Engineer: The starting design is a 79-residue minibinder against Exoenzyme S synthesis protein C from Vibrio. How does it sit?

Target: MDHREYGWQMNDQYEKLLTNLEILGTLLQESNFAEYENQVISFDYLSYSFQSKFHAVIFEGELVLKVRFETQVFSESVFHFDVLINYFGNISAIDLLVPERNLNYFSSNTIEAYFDRLLGQFLEKSDFYHENSIGDAL

Starting design: SKKVELTDEFLDKIVEATEKYFNEEGEPDFLKKIGMTKEEYKEDVRELLEDVLEGGYDFDEELLIQIVFHITKKELKAQ

Backbone model:
Amino acid sequence: MDHREYGWQMNDQYEKLLTNLEILGTLLQESNFAEYENQVISFDYLSYSFQSKFHAVIFEGELVLKVRFETQVFSESVFHFDVLINYFGNISAIDLLVPERNLNYFSSNTIEAYFDRLLGQFLEKSDFYHENSIGDAL
Amino acid sequence: SKKVELTDEFLDKIVEATEKYFNEEGEPDFLKKIGMTKEEYKEDVRELLEDVLEGGYDFDEELLIQIVFHITKKELKAQ
Repeated sequence: MDHREYGWQMNDQYEKLLTNLEILGTLLQESNFAEYENQVISFDYLSYSFQSKFHAVIFEGELVLKVRFETQVFSESVFHFDVLINYFGNISAIDLLVPERNLNYFSSNTIEAYFDRLLGQFLEKSDFYHENSIGDAL
Repeated sequence: SKKVELTDEFLDKIVEATEKYFNEEGEPDFLKKIGMTKEEYKEDVRELLEDVLEGGYDFDEELLIQIVFHITKKELKAQ
């Protein structure tokens, strides 16, 4: 096993993933959809506040960054969706019906529309909206 | 952020997990195919993970295990 070559590859890949996170966060901030600071993307969507955190995982044979967007509703209930970023700058969501797109595809308008579509599907698919909208429904 | 320590106990855990993983994947002889004893493999994993951690990034234990599986799988395919 050529450990030195693989070790350097993992470090180079992780550094690129962090660069791609910076690009995503900057696009979202330039669109006025989100604030981006200290590797945290944050935004309000409808009445819910979301914040991101991330970690690297091996997914389908490659090192990717899993960016988790979380919102807390009613004390300790936490709901989330995940966006994957790969080495090449492709973003996707596994369980949501949005196309995989490279970060260079986006402008401020198109990244905002992409996230609006993600959030619409997330709220629709989870019991999140129905379970947590009792007060809003009235 | 906490850095993972590459103790003998942790490396033994990784090697055992790798043996289980590849046995379940139909590769019970993976060490023979890559030309290593278990002891040689453990030292190779130590050296790999020392290099992975050298960059100072916060790789947790679960990711380090996944990296070992991934790299070993690539080595098997190169045979």

Analyst: Mostly against the target's N-terminal helix. On binder helix 3, E47 hydrogen-bonds to target H3, L48 meets H3 and Y6, V52 covers M10, and the backbone at 51, 52 and 55 bonds to N11. The binder's loop residues Y57 and F59 lie against target Y14. On helix 4, binder L63, Q66 and H70 reach the target's strand region from A56 to G61, while I67, I71, K74 and E75 line up along target M10, Y6 and M1. Every structure and effect here is a model's prediction, untested by experiment.

Engineer: Will the target be bound less tightly after M36->W + V52->Y?

Analyst: Yes, far less tightly, the prediction says, and the design is dropped. No reliable complex emerges. Binder M36 only grazed target M1, but V52 sat directly against M10. A tyrosine may not fit between the helices there, though the tryptophan could also disturb the binder's loop.

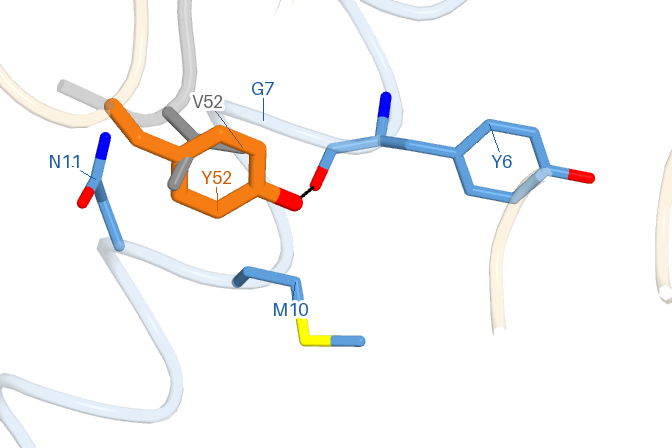
V52->Y beside target Y6, G7, M10 and N11, with the old side chain gray, the new one orange and target residues blue. Here and below, any dashes link polar atoms that lie close in one sampled model; the description keeps to bonds found in a majority of the models.

Engineer: Does G55->S + I71->P favour binding or disfavour it?

Analyst: It strongly disfavours predicted binding, again leaving the pose uncertain. Binder I71 covered target M1 and Y6, and a proline there probably disrupts helix 4. Serine also adds bulk where G55 approached target N11, so either mutation could contribute.

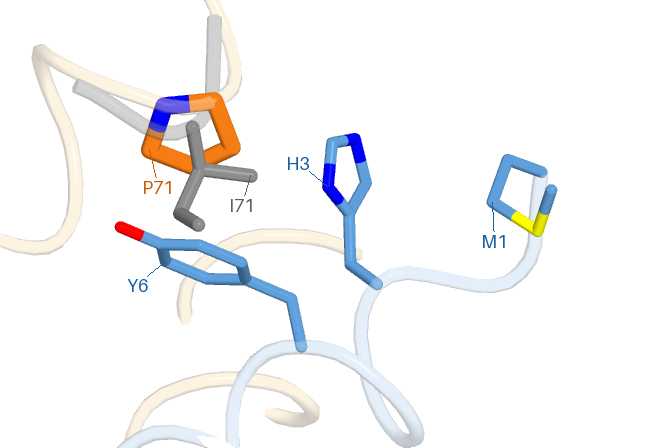
I71->P with target M1, H3 and Y6.

Engineer: Is D51->L + E75->R an upgrade?

Analyst: No, more of a predicted sidegrade, so the start remains the running best. Leucine lies against target R4, G7 and W8, but the backbone bond from 51 to N11 disappears. Arginine gives up the packing on target M1 and only skims H3 and Y6. Gains and losses may cancel.

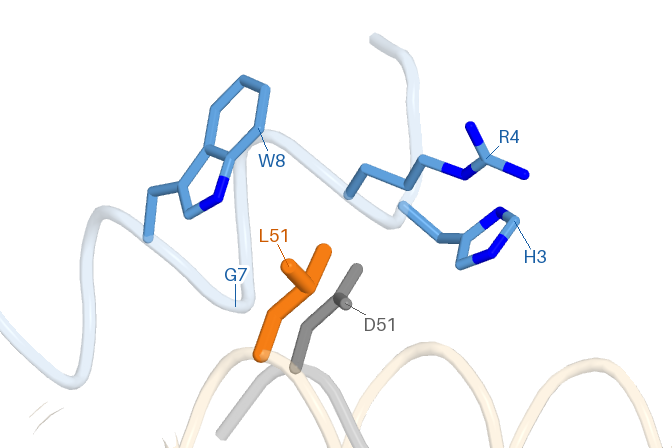
D51->L with target H3, R4, G7 and W8.

Engineer: Will the target be bound less tightly after I71->Y + K74->D?

Analyst: No, much more tightly in the model, and this becomes the running best. Tyrosine packs against target H3 and Y6, where isoleucine met M1 and Y6, while aspartate largely withdraws from the Y6 contact that lysine made. Binder D51 also gains a hydrogen bond to H3, and I67 reaches Y6. An aromatic ring plausibly suits those target rings, but the two mutations share the credit.

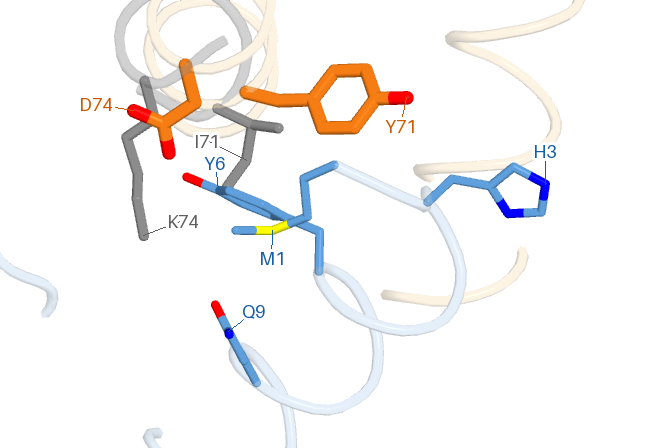
I71->Y + K74->D with target M1, H3, Y6 and Q9.

Engineer: Does D51->T + D74->L favour binding or disfavour it?

Analyst: Neither, by prediction, and neither mutation is kept. Threonine trades the hydrogen bond to target H3 for packing on G7 and W8, and leucine restores contact with Y6. Elsewhere binder F59 slips off target M10 and binder L63 off I58, which may offset the gains.

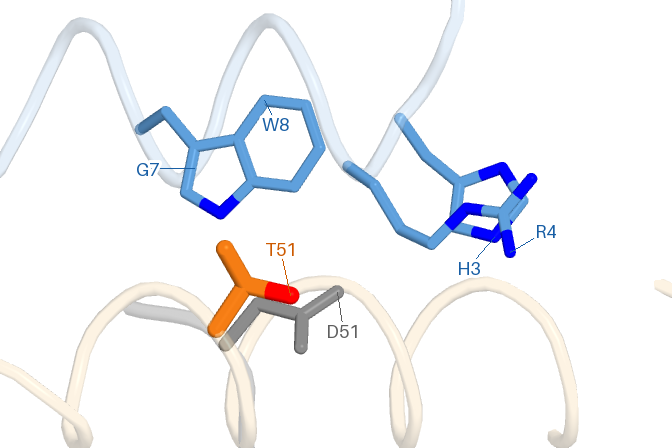
D51->T with target H3, R4, G7 and W8.

Engineer: Is F59->Y + Q66->G an upgrade?

Analyst: No, a large predicted downgrade. Tyrosine hydrogen-bonds to target N11 but leaves M10, and binder D51 loses its bonds to H3 and N11. Glycine removes the side chain that rested on target I58 and, being a poor helix former, may loosen helix 4.

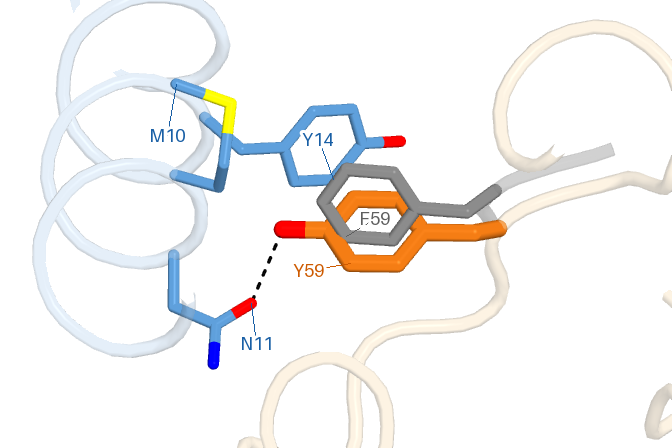
F59->Y with target M10, N11 and Y14.

Engineer: Will the target be bound less tightly after G55->S + H70->S?

Analyst: Yes, the expected binding is far weaker, although S55 gains a hydrogen bond to target N11 and S70 one to Y6. Position 70 no longer covers target I58, and binder Y57, F59 and L63 each lose packing. Both designs with G55->S fare badly, hinting that the spot is cramped, but neither isolates it.

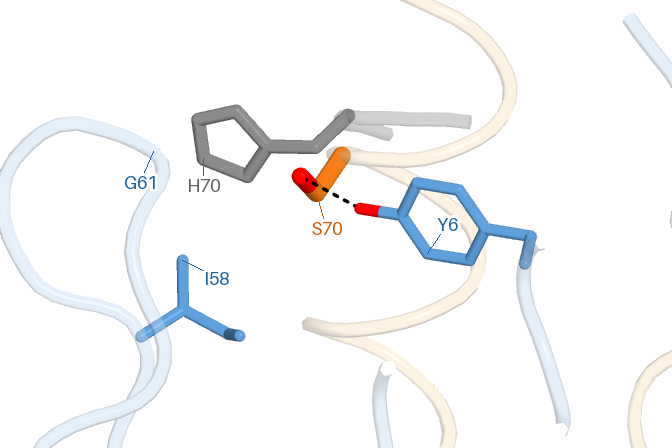
H70->S with target Y6, I58 and G61.

Engineer: Does L63->W + Y71->H favour binding or disfavour it?

Analyst: It heavily disfavours binding in the model, which finds no dependable pose. Binder L63 nestled among target A56, V57, I58 and the target's own L63, where tryptophan may be too big. Histidine also offers target H3 and Y6 a smaller, more polar ring than tyrosine did.

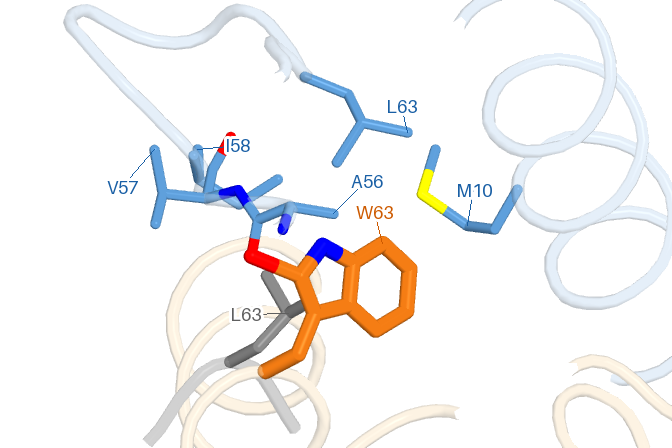
Binder L63->W with target M10, A56, V57, I58 and L63.

Engineer: Is I67->E + E75->Y an upgrade?

Analyst: No, it is computed to be a steep downgrade. Tyrosine makes fuller contact with target M1, but glutamate loses Y6 and keeps only M10. The likely cost is placing a charge against a nonpolar surface that isoleucine matched.

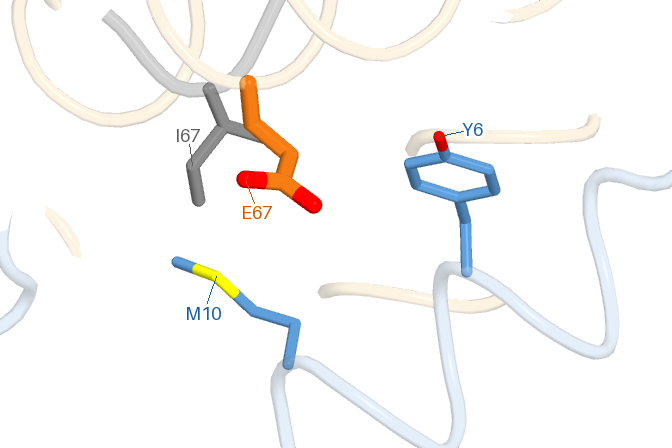
I67->E with target Y6 and M10.

Engineer: Will the target be bound less tightly after F59->Y + H70->D?

Analyst: No, about equally tightly, as modelled, so the running best stays. This time Y59 bonds to target N11 while keeping M10 and Y14. Aspartate stays against target I58 and bonds to Y6, though binder E47 and D51 lose their bonds to H3. Tyrosine can thus be tolerated at 59, which casts suspicion on Q66->G in the earlier step.

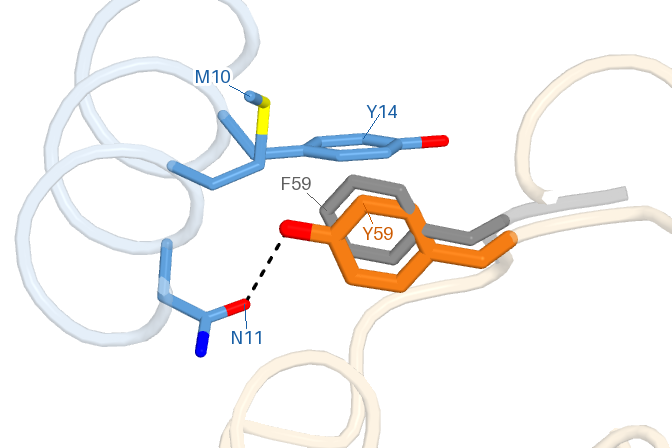
F59->Y with target M10, N11 and Y14.

Engineer: Does Y57->F + L63->R favour binding or disfavour it?

Analyst: It sharply disfavours predicted binding, and the binder cannot be placed with confidence. Phenylalanine removes just the hydroxyl from a ring that spanned target N11, Y14, E15 and L18. Arginine seems the harsher change, bringing a long, charged side chain to the hydrophobic strand patch.

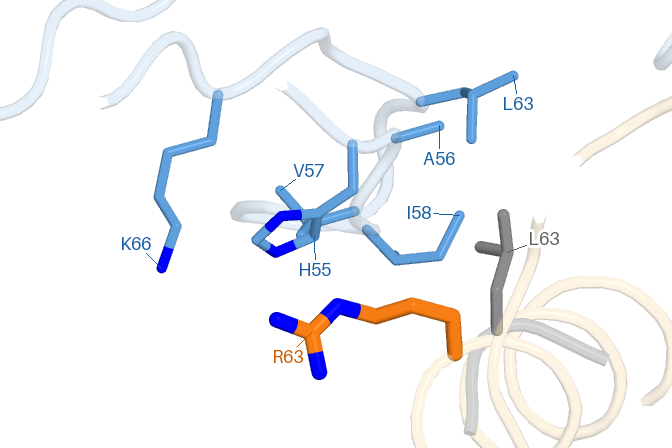
Binder L63->R with target H55, A56, V57, I58, L63 and K66.

Engineer: Is E47->R + L63->Y an upgrade?

Analyst: No, a major predicted downgrade, with no trustworthy pose. Arginine replaces the glutamate that bonded to target H3, putting positive charge near R4. And tryptophan, arginine and tyrosine at binder 63 have each coincided with a lost pose, suggesting little room beyond leucine, though each came with another mutation.

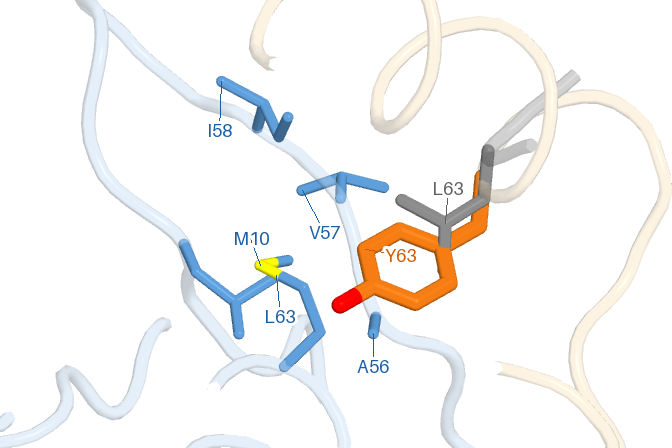
Binder L63->Y with target M10, A56, V57, I58 and L63.

Engineer: Will the target be bound less tightly after V52->I + H70->N?

Analyst: No, more tightly, according to the model, and both join the running best. Isoleucine keeps target M10 and the backbone bond to N11, and its extra carbon reaches G7. Asparagine swaps packing on target I58 for a hydrogen bond to the backbone of G61, while binder E75 now bonds to the backbone of M1. Either a snugger fit or the new bonds could be responsible.

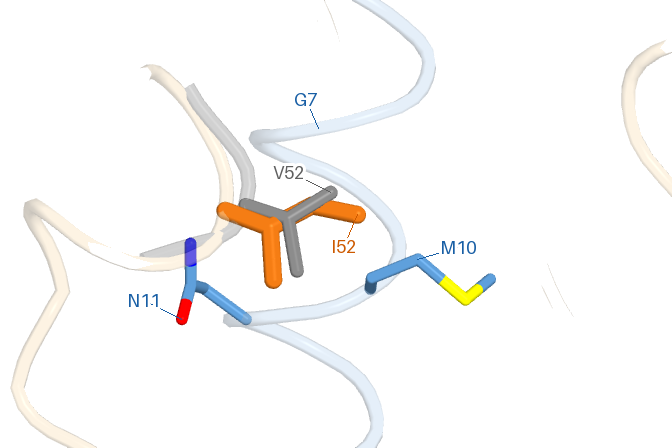
V52->I with target G7, M10 and N11.

Engineer: Does K32->E + E62->D favour binding or disfavour it?

Analyst: Neither, it seems from the prediction, and they are not retained. Neither binder position has a lasting target contact before or after. The bond from binder E75 to target M1 disappears at no evident cost.

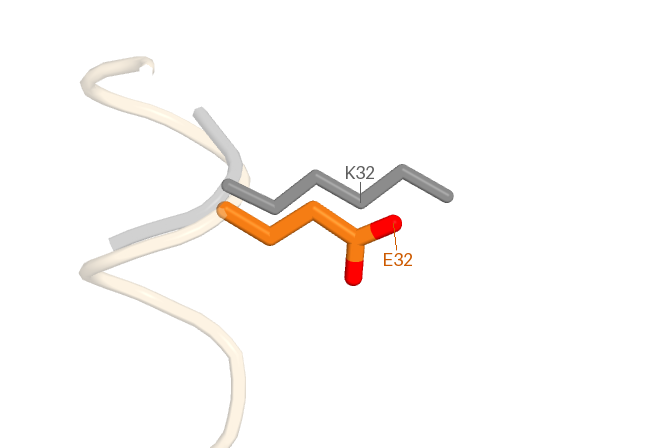
K32->E, with no target residue close enough to draw.

Engineer: Is I52->S + D74->L an upgrade?

Analyst: No, a predicted downgrade. Serine hydrogen-bonds to the backbone of target G7 but gives up M10 and the bond to N11. Leucine again contacts target Y6. Since D74->L appeared earlier in a neutral step, the lost nonpolar cover at 52 is the likelier cause.

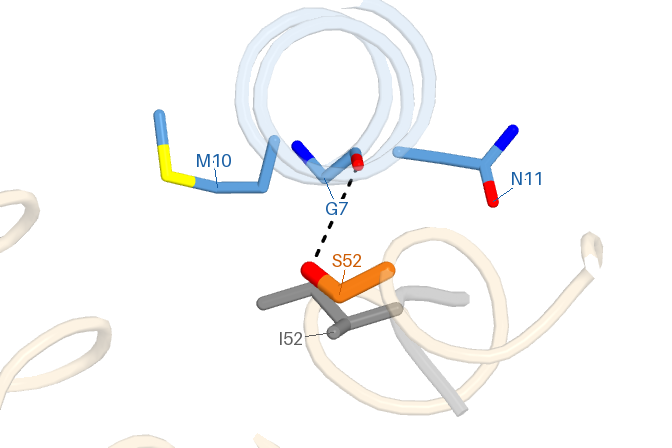
I52->S with target G7, M10 and N11.

Engineer: Will the target be bound less tightly after F59->V + E75->A?

Analyst: Yes, much less tightly in the model. Valine reaches neither target M10 nor Y14, both of which phenylalanine covered, and binder Y57 loses target E15. Alanine still touches M1 without the hydrogen bond. That bond has already seemed dispensable, so I suspect the missing ring.

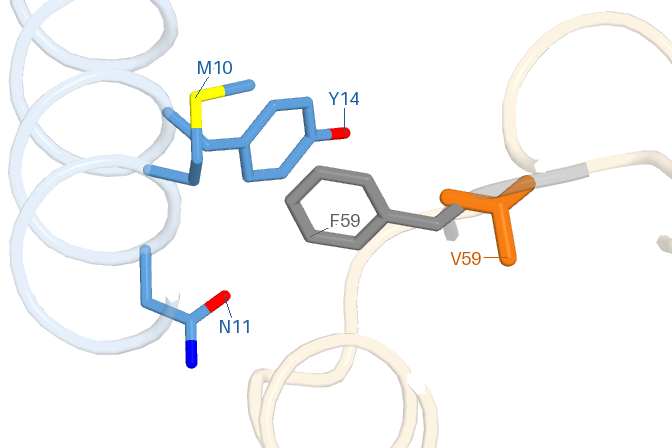
F59->V with target M10, N11 and Y14.

Engineer: Does K2->N + D51->V favour binding or disfavour it?

Analyst: It favours predicted binding, giving a new running best. Binder position 2 makes no steady contact either way. Valine gives up the hydrogen bond to target H3 but packs on R4, G7 and W8 and keeps the backbone bond to N11, while binder E47 forms a salt bridge with R4. Valine is the probable contributor, though not isolated. Leucine and threonine reached the same patch without a gain, in other backgrounds, so that packing is not the whole explanation.

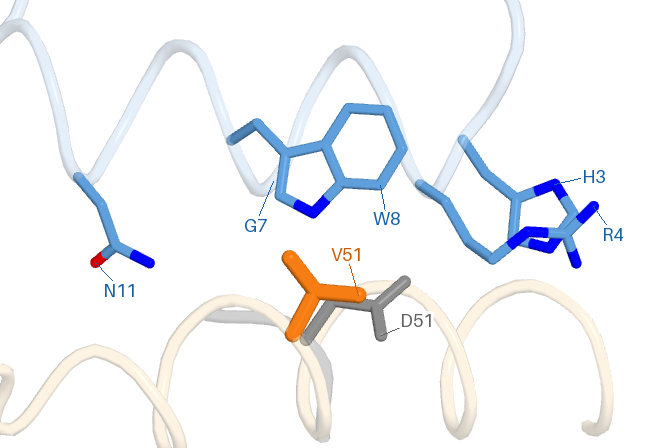
D51->V with target H3, R4, G7, W8 and N11.

Engineer: Which design comes out best overall?

Analyst: That one, carrying K2->N + D51->V + V52->I + H70->N + I71->Y + K74->D. Its modelled interface is confident, and its predicted binding is far better than the start's.

Final design: SNKVELTDEFLDKIVEATEKYFNEEGEPDFLKKIGMTKEEYKEDVRELLEVILEGGYDFDEELLIQIVFNYTKDELKAQ

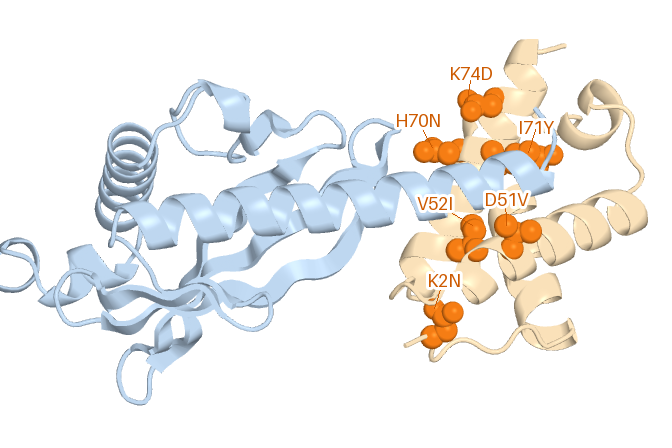
The final complex, with the target pale blue, the binder pale orange and side chains that differ from the start as orange spheres.

Engineer: So what does this target want from a binder?

Analyst: The predictions favour close nonpolar packing along its N-terminal helix and nearby strands. That means binder V51 against target R4, G7 and W8, I52 against G7 and M10, and L48 and an aromatic Y71 against H3 and Y6. Binder Y57 and an aromatic at 59 cover target Y14, leucine at 63 fits the strand patch, and I67 bridges target Y6, M10 and I58. Polar partners suit the edges, with binder E47 meeting target H3 and R4, and N70 the backbone of G61.

They argue against larger or charged residues at binder 63, charge at 67, tyrosine or serine at 52, loss of the ring at 59, serine at 55, and proline or glycine in helix 4. Mutations came in pairs, so these assignments are inferences, but the predictions repeatedly favour keeping the packing over trading it away for an extra hydrogen bond.